Scientist: The target is a YdhG-like domain-containing protein: MGKQGPMPSFETIDDYIAHQPKPVQAVLQELRTIIKEAAPDTVEVLNYKVPAFTLVPGGKRDQQIMMAGYAKFVGFYPFPTVMTAFKEELTGYKTGKGSVQFPLDKPLPKDLIKRMVIYRHQEILKNWKSGLKTE

The starting binder is a nanobody, numbered sequentially along its chain: QVQLQESGGGLVQAGGSLRLSCAASGRTFSIYGMGWFRQAPGTEREFVAAIGKIIGSTYYADSVKGRFTISIDKAKNTVYLQMNSLKPEDTAVYYCAAATVSGRRGTKTYWGQGTQVTVSS

Backbone model:
């Protein structure tokens, strides 16, 4: 197991977070709390080394929201369509196609994160109702 | 796998109110959303309202916004539709639907048998 062994694998989000530096742990726990407040019944999973939150029972990658810890920030992965929908409100952050970086030294934007989680869940519902069109 | 039982339909005067219920049974833990659809004679079935079982987010057709309210009792797996300010054009058979995840490819939808709502002018 020591520093010369294989990279550690994690079984739970708790285990993943515990292996991060203390400042990263604190921000990840806060982000986790915000996600669960927006989606109280979400199921936590660990896809390899990436913490994820399923938005529907049995949902896979495209029905999950993810987070990850890095040296200088926490990554939040709400899905590409969410990133597009909130583009104007995200202009103060570094972003990718499906990701936003939250610096460790600034407070998490709690209301924005909750709205992004709710928006993604509403997209899944909209996809359901659109798939039931009457043709 | 999932059975849906609607209740609460009937005859009501325009401007009146009615509350529909739909109880789900069977493999209810697989349900991620429930909703209501309606169909009047000679028309296509149309969406009315949906609610997410996990988050509780709601979505409404434009024609019912502000008049209808969907809610869920997760412990009973029962969804409700409170219909206020009813109009004759709300006359339809109302169907409950439940969305479940079916393998990798999508959603399996279960339907109730429908309940008649008639709004007299």
């Amino acid at each position: 197991m020591g520093k010369q062994g294989p990279m550690p694998s994690f079984e739970t989000i708790d285990d993943y977070i515990a292996h991060q530096p203390k400042p990263v742990q604190a921000v990840l726990q806060e982000l986790r709390t915000i996600i669960k407040e927006a989606a109280p019944d979400t199921v936590e999973v660990l896809n390899y080394k990436v913490p994820a939150f399923t938005l529907v029972p049995g949902g896979k990658r495209d029905q999950q929201i993810m987070m990850a810890g890095y040296a200088k920030f926490v990554g939040f992965y709400p899905f590409p369509t969410v990133m597009t929908a909130f583009k104007e409100e995200l202009t103060g952050y570094k972003t990718g196609k499906g990701s936003v970086q939250f610096p460790l030294d600034k407070p998490l934007p709690k209301d924005l994160i909750k709205r992004m989680v709710i928006y993604r869940h509403q997209e899944i519902l909209k996809n359901w109702k659109s798939g039931l069109k009457t043709e | 796998q999932v059975q849906l039982q609607e209740s609460g339909g009937g005859l009501v005067q325009a401007g009146g109110s009615l509350r529909l219920s739909c109880a789900a049974s069977g493999r209810t833990f697989s349900i991620y959303g429930m909703g209501w659809f309606r169909q009047a004679p000679g028309t296509e079935r149309e969406f009315v309202a949906a609610i997410g079982k996990i988050i509780g987010s709601t979505y409404y057709a434009d024609s019912v916004k502000g008049r209808f309210t969907i809610s869920i009792d997760k412990a009973k797996n029962t969804v409700y539709l409170q219909m206020n300010s009813l109009k004759p054009e709300d006359t339809a058979v109302y169907y409950c639907a439940a969305a479940t995840v079916s393998g990798r490819r999508g959603t399996k939808t279960y339907w109730g048998q429908g309940t008649q709502v008639t709004v007299s002018s």

Where does it sit?

Colleague: On the target's helical stretch from I118 to L132, and on loops around D41 and V56. The structures are computed rather than measured, as is every verdict on whether binding rises, falls or holds.

Scientist: What is the expected outcome of the first step, S57G+T58N in CDR2?

Colleague: Binding is likely impaired. The binder's S57 originally rests against target Q122, while T58 has no steady contact. The variant has no reliable pose, and neither substitution can be singled out.

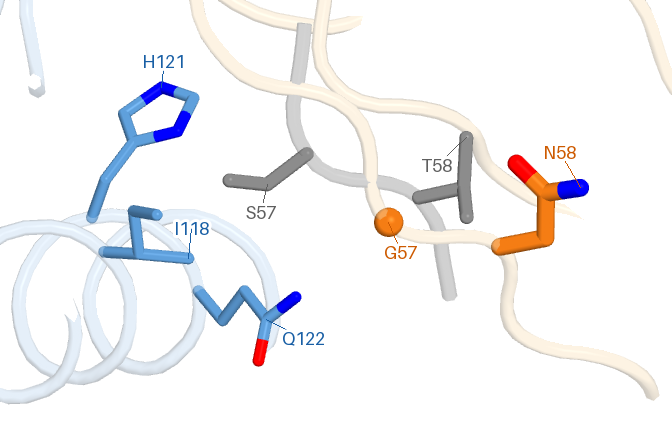
S57G+T58N near target I118, H121 and Q122, with old side chains gray, new ones orange and target residues blue. Each close-up shows one of several predicted models, with close polar atoms joined by dashes; the description keeps to bonds found in a majority of the models.

Scientist: Would you keep or drop G52F, also in CDR2?

Colleague: Drop it; predicted binding suffers. The glycine only grazes target H121 and L125, and phenylalanine leaves the pose uncertain. There may be no room for a ring.

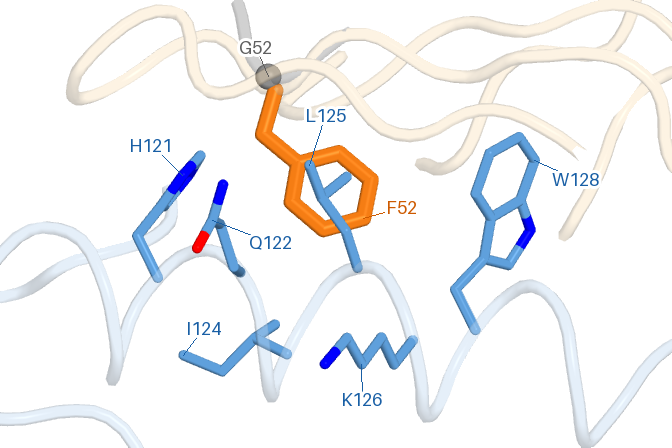
G52F overlaid on the earlier pose, near target H121, L125 and W128.

Scientist: Does A97F in CDR3 make a better binder?

Colleague: No, a worse one is predicted. Alanine lies against target W128, whereas phenylalanine gives no dependable pose, suggesting a tight space.

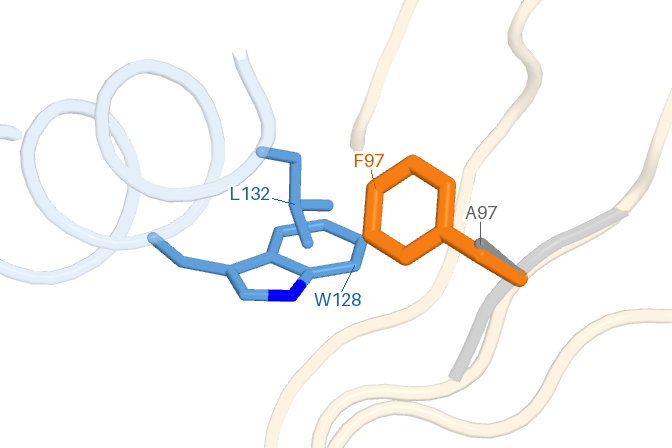
A97F overlaid on the earlier pose, with target W128 and L132.

Scientist: How does I51L in CDR2 affect binding strength?

Colleague: Predicted strength decreases. Isoleucine only brushes target L125, yet the leucine variant cannot be placed confidently. So faint a contact doesn't explain that.

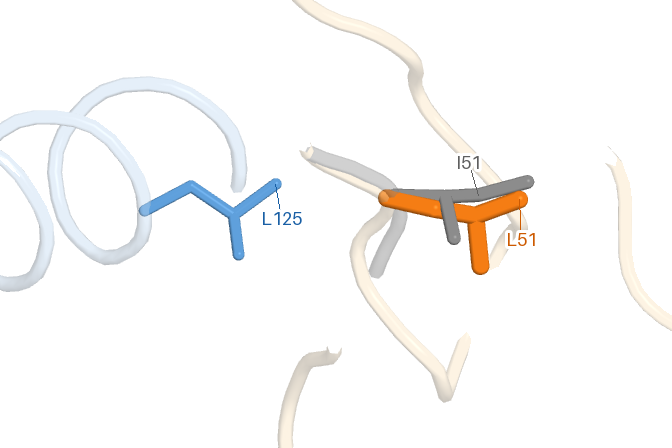
I51L overlaid on the earlier pose, beside target L125.

Scientist: Is S57I an improvement?

Colleague: No, it is predicted to be roughly equal. Isoleucine meets target Q122 just as serine does, gaining no new partner. The starting design remains the current lead.

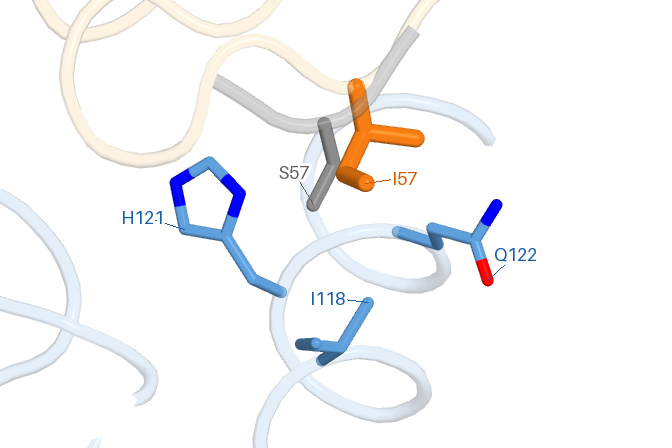
S57I with target I118, H121 and Q122.

Scientist: What is expected of Y32W in CDR1?

Colleague: Binding is likely improved, making this the current lead. Tyrosine touches target V56 and I124; tryptophan adds P57 and W128, its broader ring plausibly bridging the nonpolar surfaces of loop and helix. Elsewhere, binder A50 meets target W128 and binder S57 hydrogen-bonds to H121, while binder V101 and T107 lose V56 and W128, respectively.

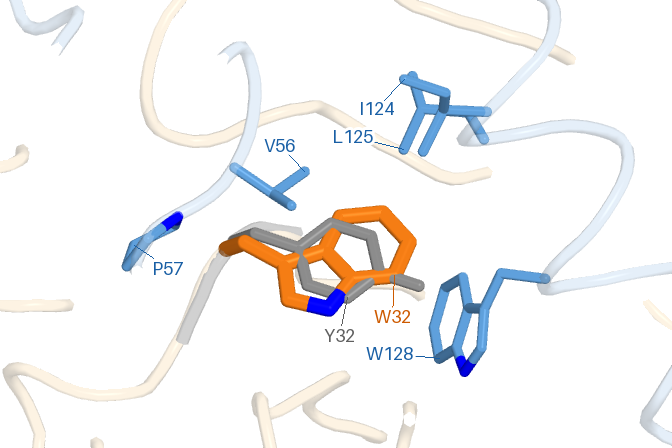
Y32W among target V56, P57, I124 and W128.

Scientist: Keep or drop G52V?

Colleague: Drop it; predicted binding suffers badly. Glycine's light touch on target H121 and L125 gives way to an unreliable pose. Taken with phenylalanine, this suggests that even modest bulk crowds the helix, or that the loop needs glycine's backbone freedom.

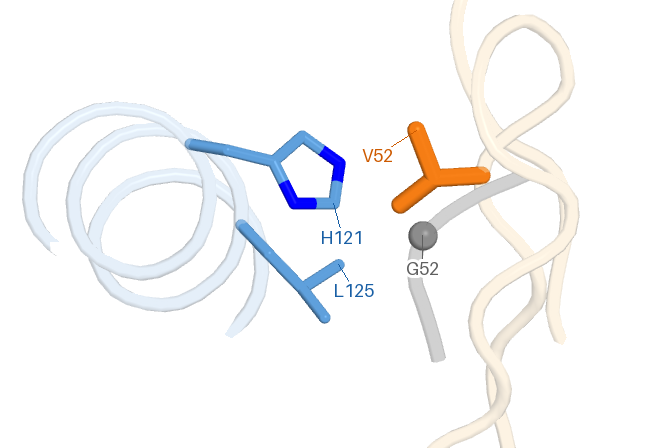
G52V beside target H121 and L125.

Scientist: Does S57G alone make a better binder?

Colleague: No, it is modelled as worse. Serine in the current lead packs against target H121 and hydrogen-bonds to it, while glycine merely skims H121, Q122 and L125. This position apparently needs a side chain to reach the helix.

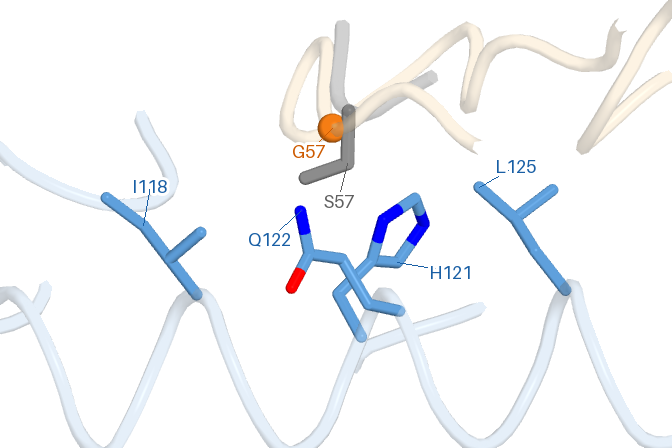
S57G with target H121, Q122 and L125.

Scientist: What is the impact of A50K in CDR2?

Colleague: Computed binding strength decreases. Lysine retains alanine's contact with target W128, adds L125, and hydrogen-bonds to the backbone of L125 and K126. Binder I55 and V101 also pick up target I118 and V56. However, binder F47 and Y59 lose target K129, and binder T109 loses L132. A long, positive side chain may fit poorly beside this lysine-bearing helix.

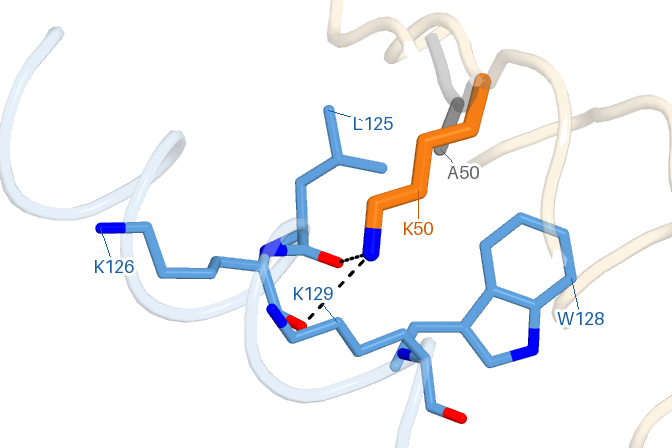
A50K with target L125, K126, W128 and K129.

Scientist: Is I55L+A97L an improvement?

Colleague: No, a large step backward is predicted. In the current lead, binder I55 in CDR2 nestles against target A39, L55 and H121, and binder A97 against W128. The variant has no trustworthy pose, and this step cannot apportion the loss.

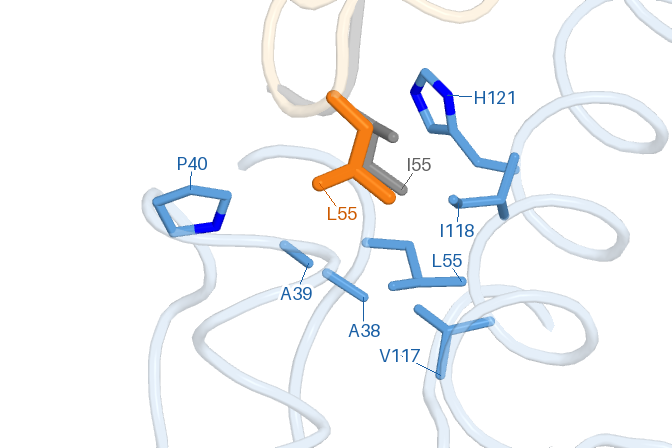
I55L from the pair, overlaid on the earlier pose near target A39, L55 and H121.

Scientist: What is expected of I55L by itself?

Colleague: Binding is likely much impaired, so A97L isn't needed for a large loss. The fit against target A39, L55 and H121 again gives way to an uncertain pose. Leucine is isoleucine's size but branches farther from the backbone, so shape probably matters here.

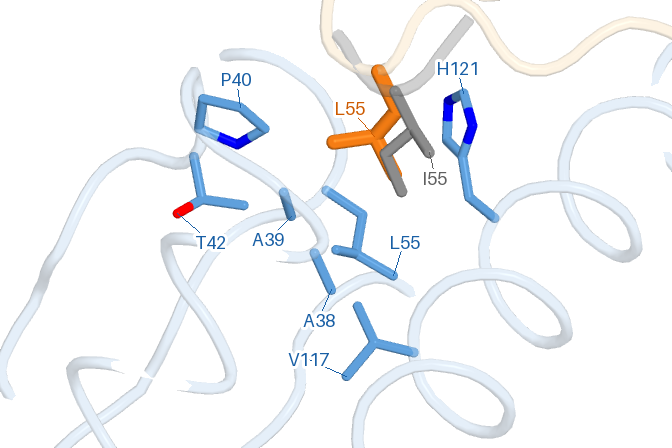
I55L near target A39, L55 and H121.

Scientist: Would you keep Y59L in CDR2?

Colleague: Keep it; predicted binding improves, and it becomes the current lead. Tyrosine lies against target K126 and K129, whereas leucine contacts Q122, L125 and K126. A compact aliphatic group may nest better against L125. Binder I54 and I55 also gain target L55 and V117, respectively, though binder A50 loses W128.

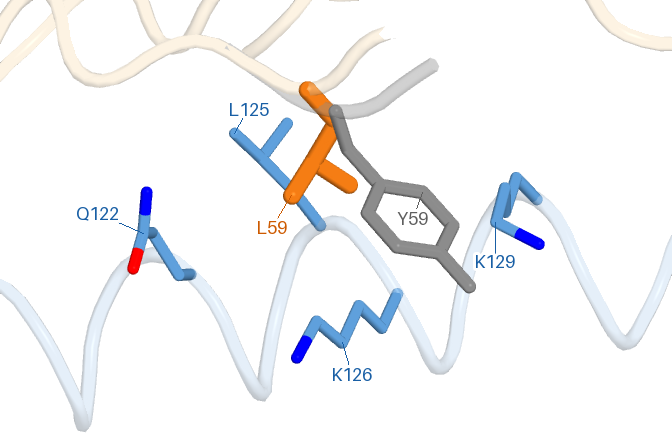
Y59L with target Q122, L125, K126 and K129.

Scientist: Does I55T make a better binder?

Colleague: Yes, according to the prediction, so it joins the current lead. Isoleucine now touches target A39, V117 and H121. Threonine trades V117 for A38 and hydrogen-bonds to H121, including a backbone-mediated bond. It preserves isoleucine's early branching and adds a hydroxyl, which plausibly suits the histidine. Binder I54 gains target A39 and H121 but loses P57, and binder S57 gives up its bond to H121.

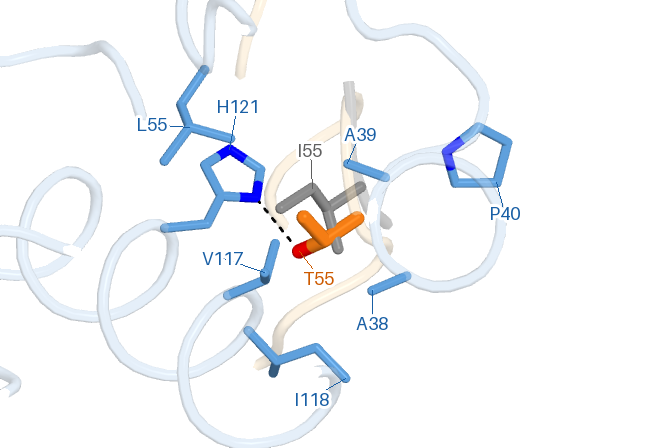
I55T with target A38, A39, V117 and H121.

Scientist: What does A99L in CDR3 do to binding strength?

Colleague: Predicted strength falls sharply. Leucine touches target W128 as alanine does, and binder A50 regains that residue, so the contacts don't account for the loss. Crowding is one possibility.

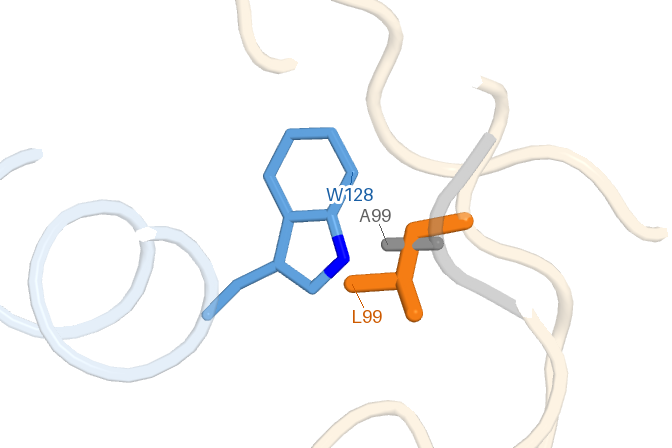
A99L against target W128.

Scientist: Is S57V an improvement on the current lead?

Colleague: Yes, a predicted improvement, and it is carried forward. Serine at this stage touches target Q122 and hydrogen-bonds to the backbone of I118. Valine gives up that bond but packs against I118, H121 and Q122, while binder I54 loses H121. A short, branched group seems to fit this groove. Isoleucine's neutral result comes from an earlier background, so either size or changed neighbours could explain the difference.

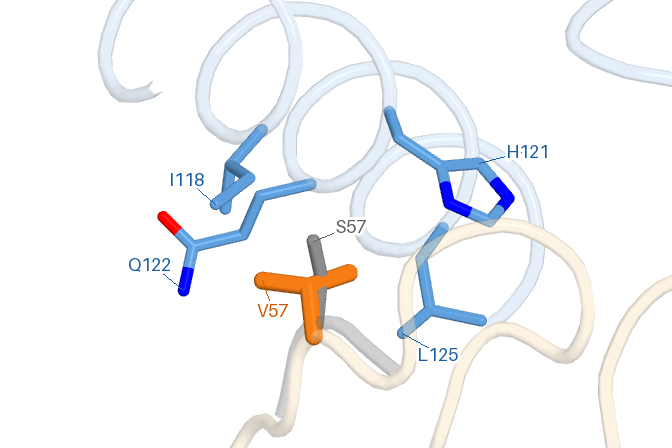
S57V with target I118, H121 and Q122.

Scientist: What is the expected outcome of I31N+T109N?

Colleague: Binding is likely improved, and both enter the current lead. Binder position 31, in CDR1, has no steady target contact either way. In CDR3, N109 retains threonine's hydrogen bond to target W128 and its packing on L132, and adds a hydrogen bond to E135. An amide suits those polar partners, but neither substitution is isolated, so the credit is shared.

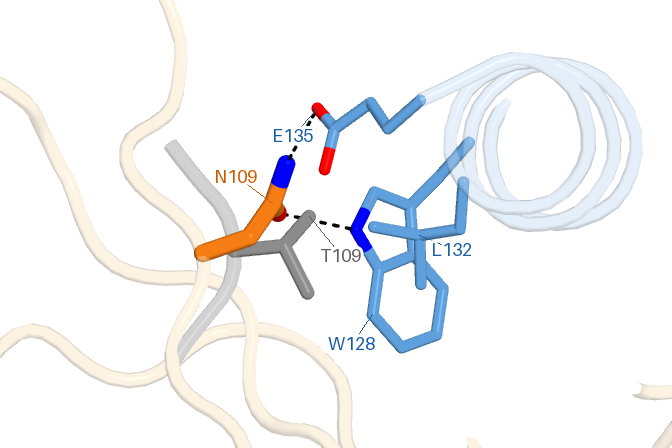
T109N with target W128, L132 and E135.

Scientist: Which design is best overall?

Colleague: The one carrying I31N+Y32W+I55T+S57V+Y59L+T109N, with a confidently modelled interface and far better predicted binding than the start: QVQLQESGGGLVQAGGSLRLSCAASGRTFSNWGMGWFRQAPGTEREFVAAIGKITGVTLYADSVKGRFTISIDKAKNTVYLQMNSLKPEDTAVYYCAAATVSGRRGTKNYWGQGTQVTVSS

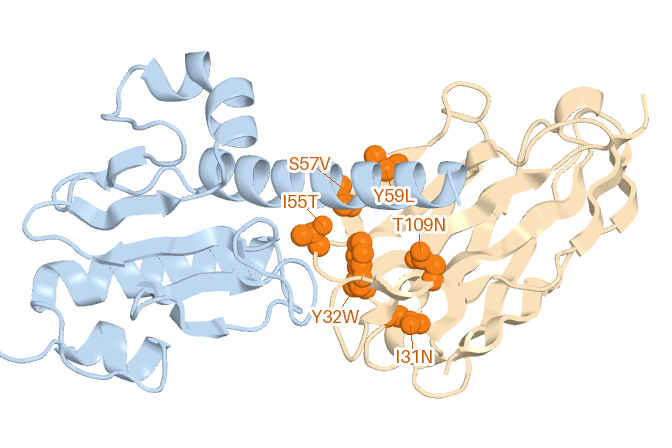
The final complex, with the target pale blue, the binder pale orange and side chains that differ from the start as orange spheres.

Scientist: So what does this target want from a binder?

Colleague: The predictions favor close coverage of its helix and adjoining loops. On the binder, that means a broad aromatic at 32, spanning target V56, P57, I124 and W128; threonine at 55, hydrogen-bonding to target H121; and compact aliphatic side chains at 57 and 59, covering target I118 to K126. Asparagine at binder 109 reaches target W128 and E135, though its benefit is only seen alongside I31N.

Binder F37, F47 and W111 cover target K129 and L132, binder I54 lies along the loops, and binder K74 forms a salt bridge with target D41, but no step varies these. Nor does any test the like-charge approach of binder R105 to target K60.

The predictions also favor keeping the binder's G52, I51, and alanines at 50, 97 and 99. Avoid added bulk at 52, 97 and 99, lysine at 50, glycine at 57, and leucine at 51 or 55.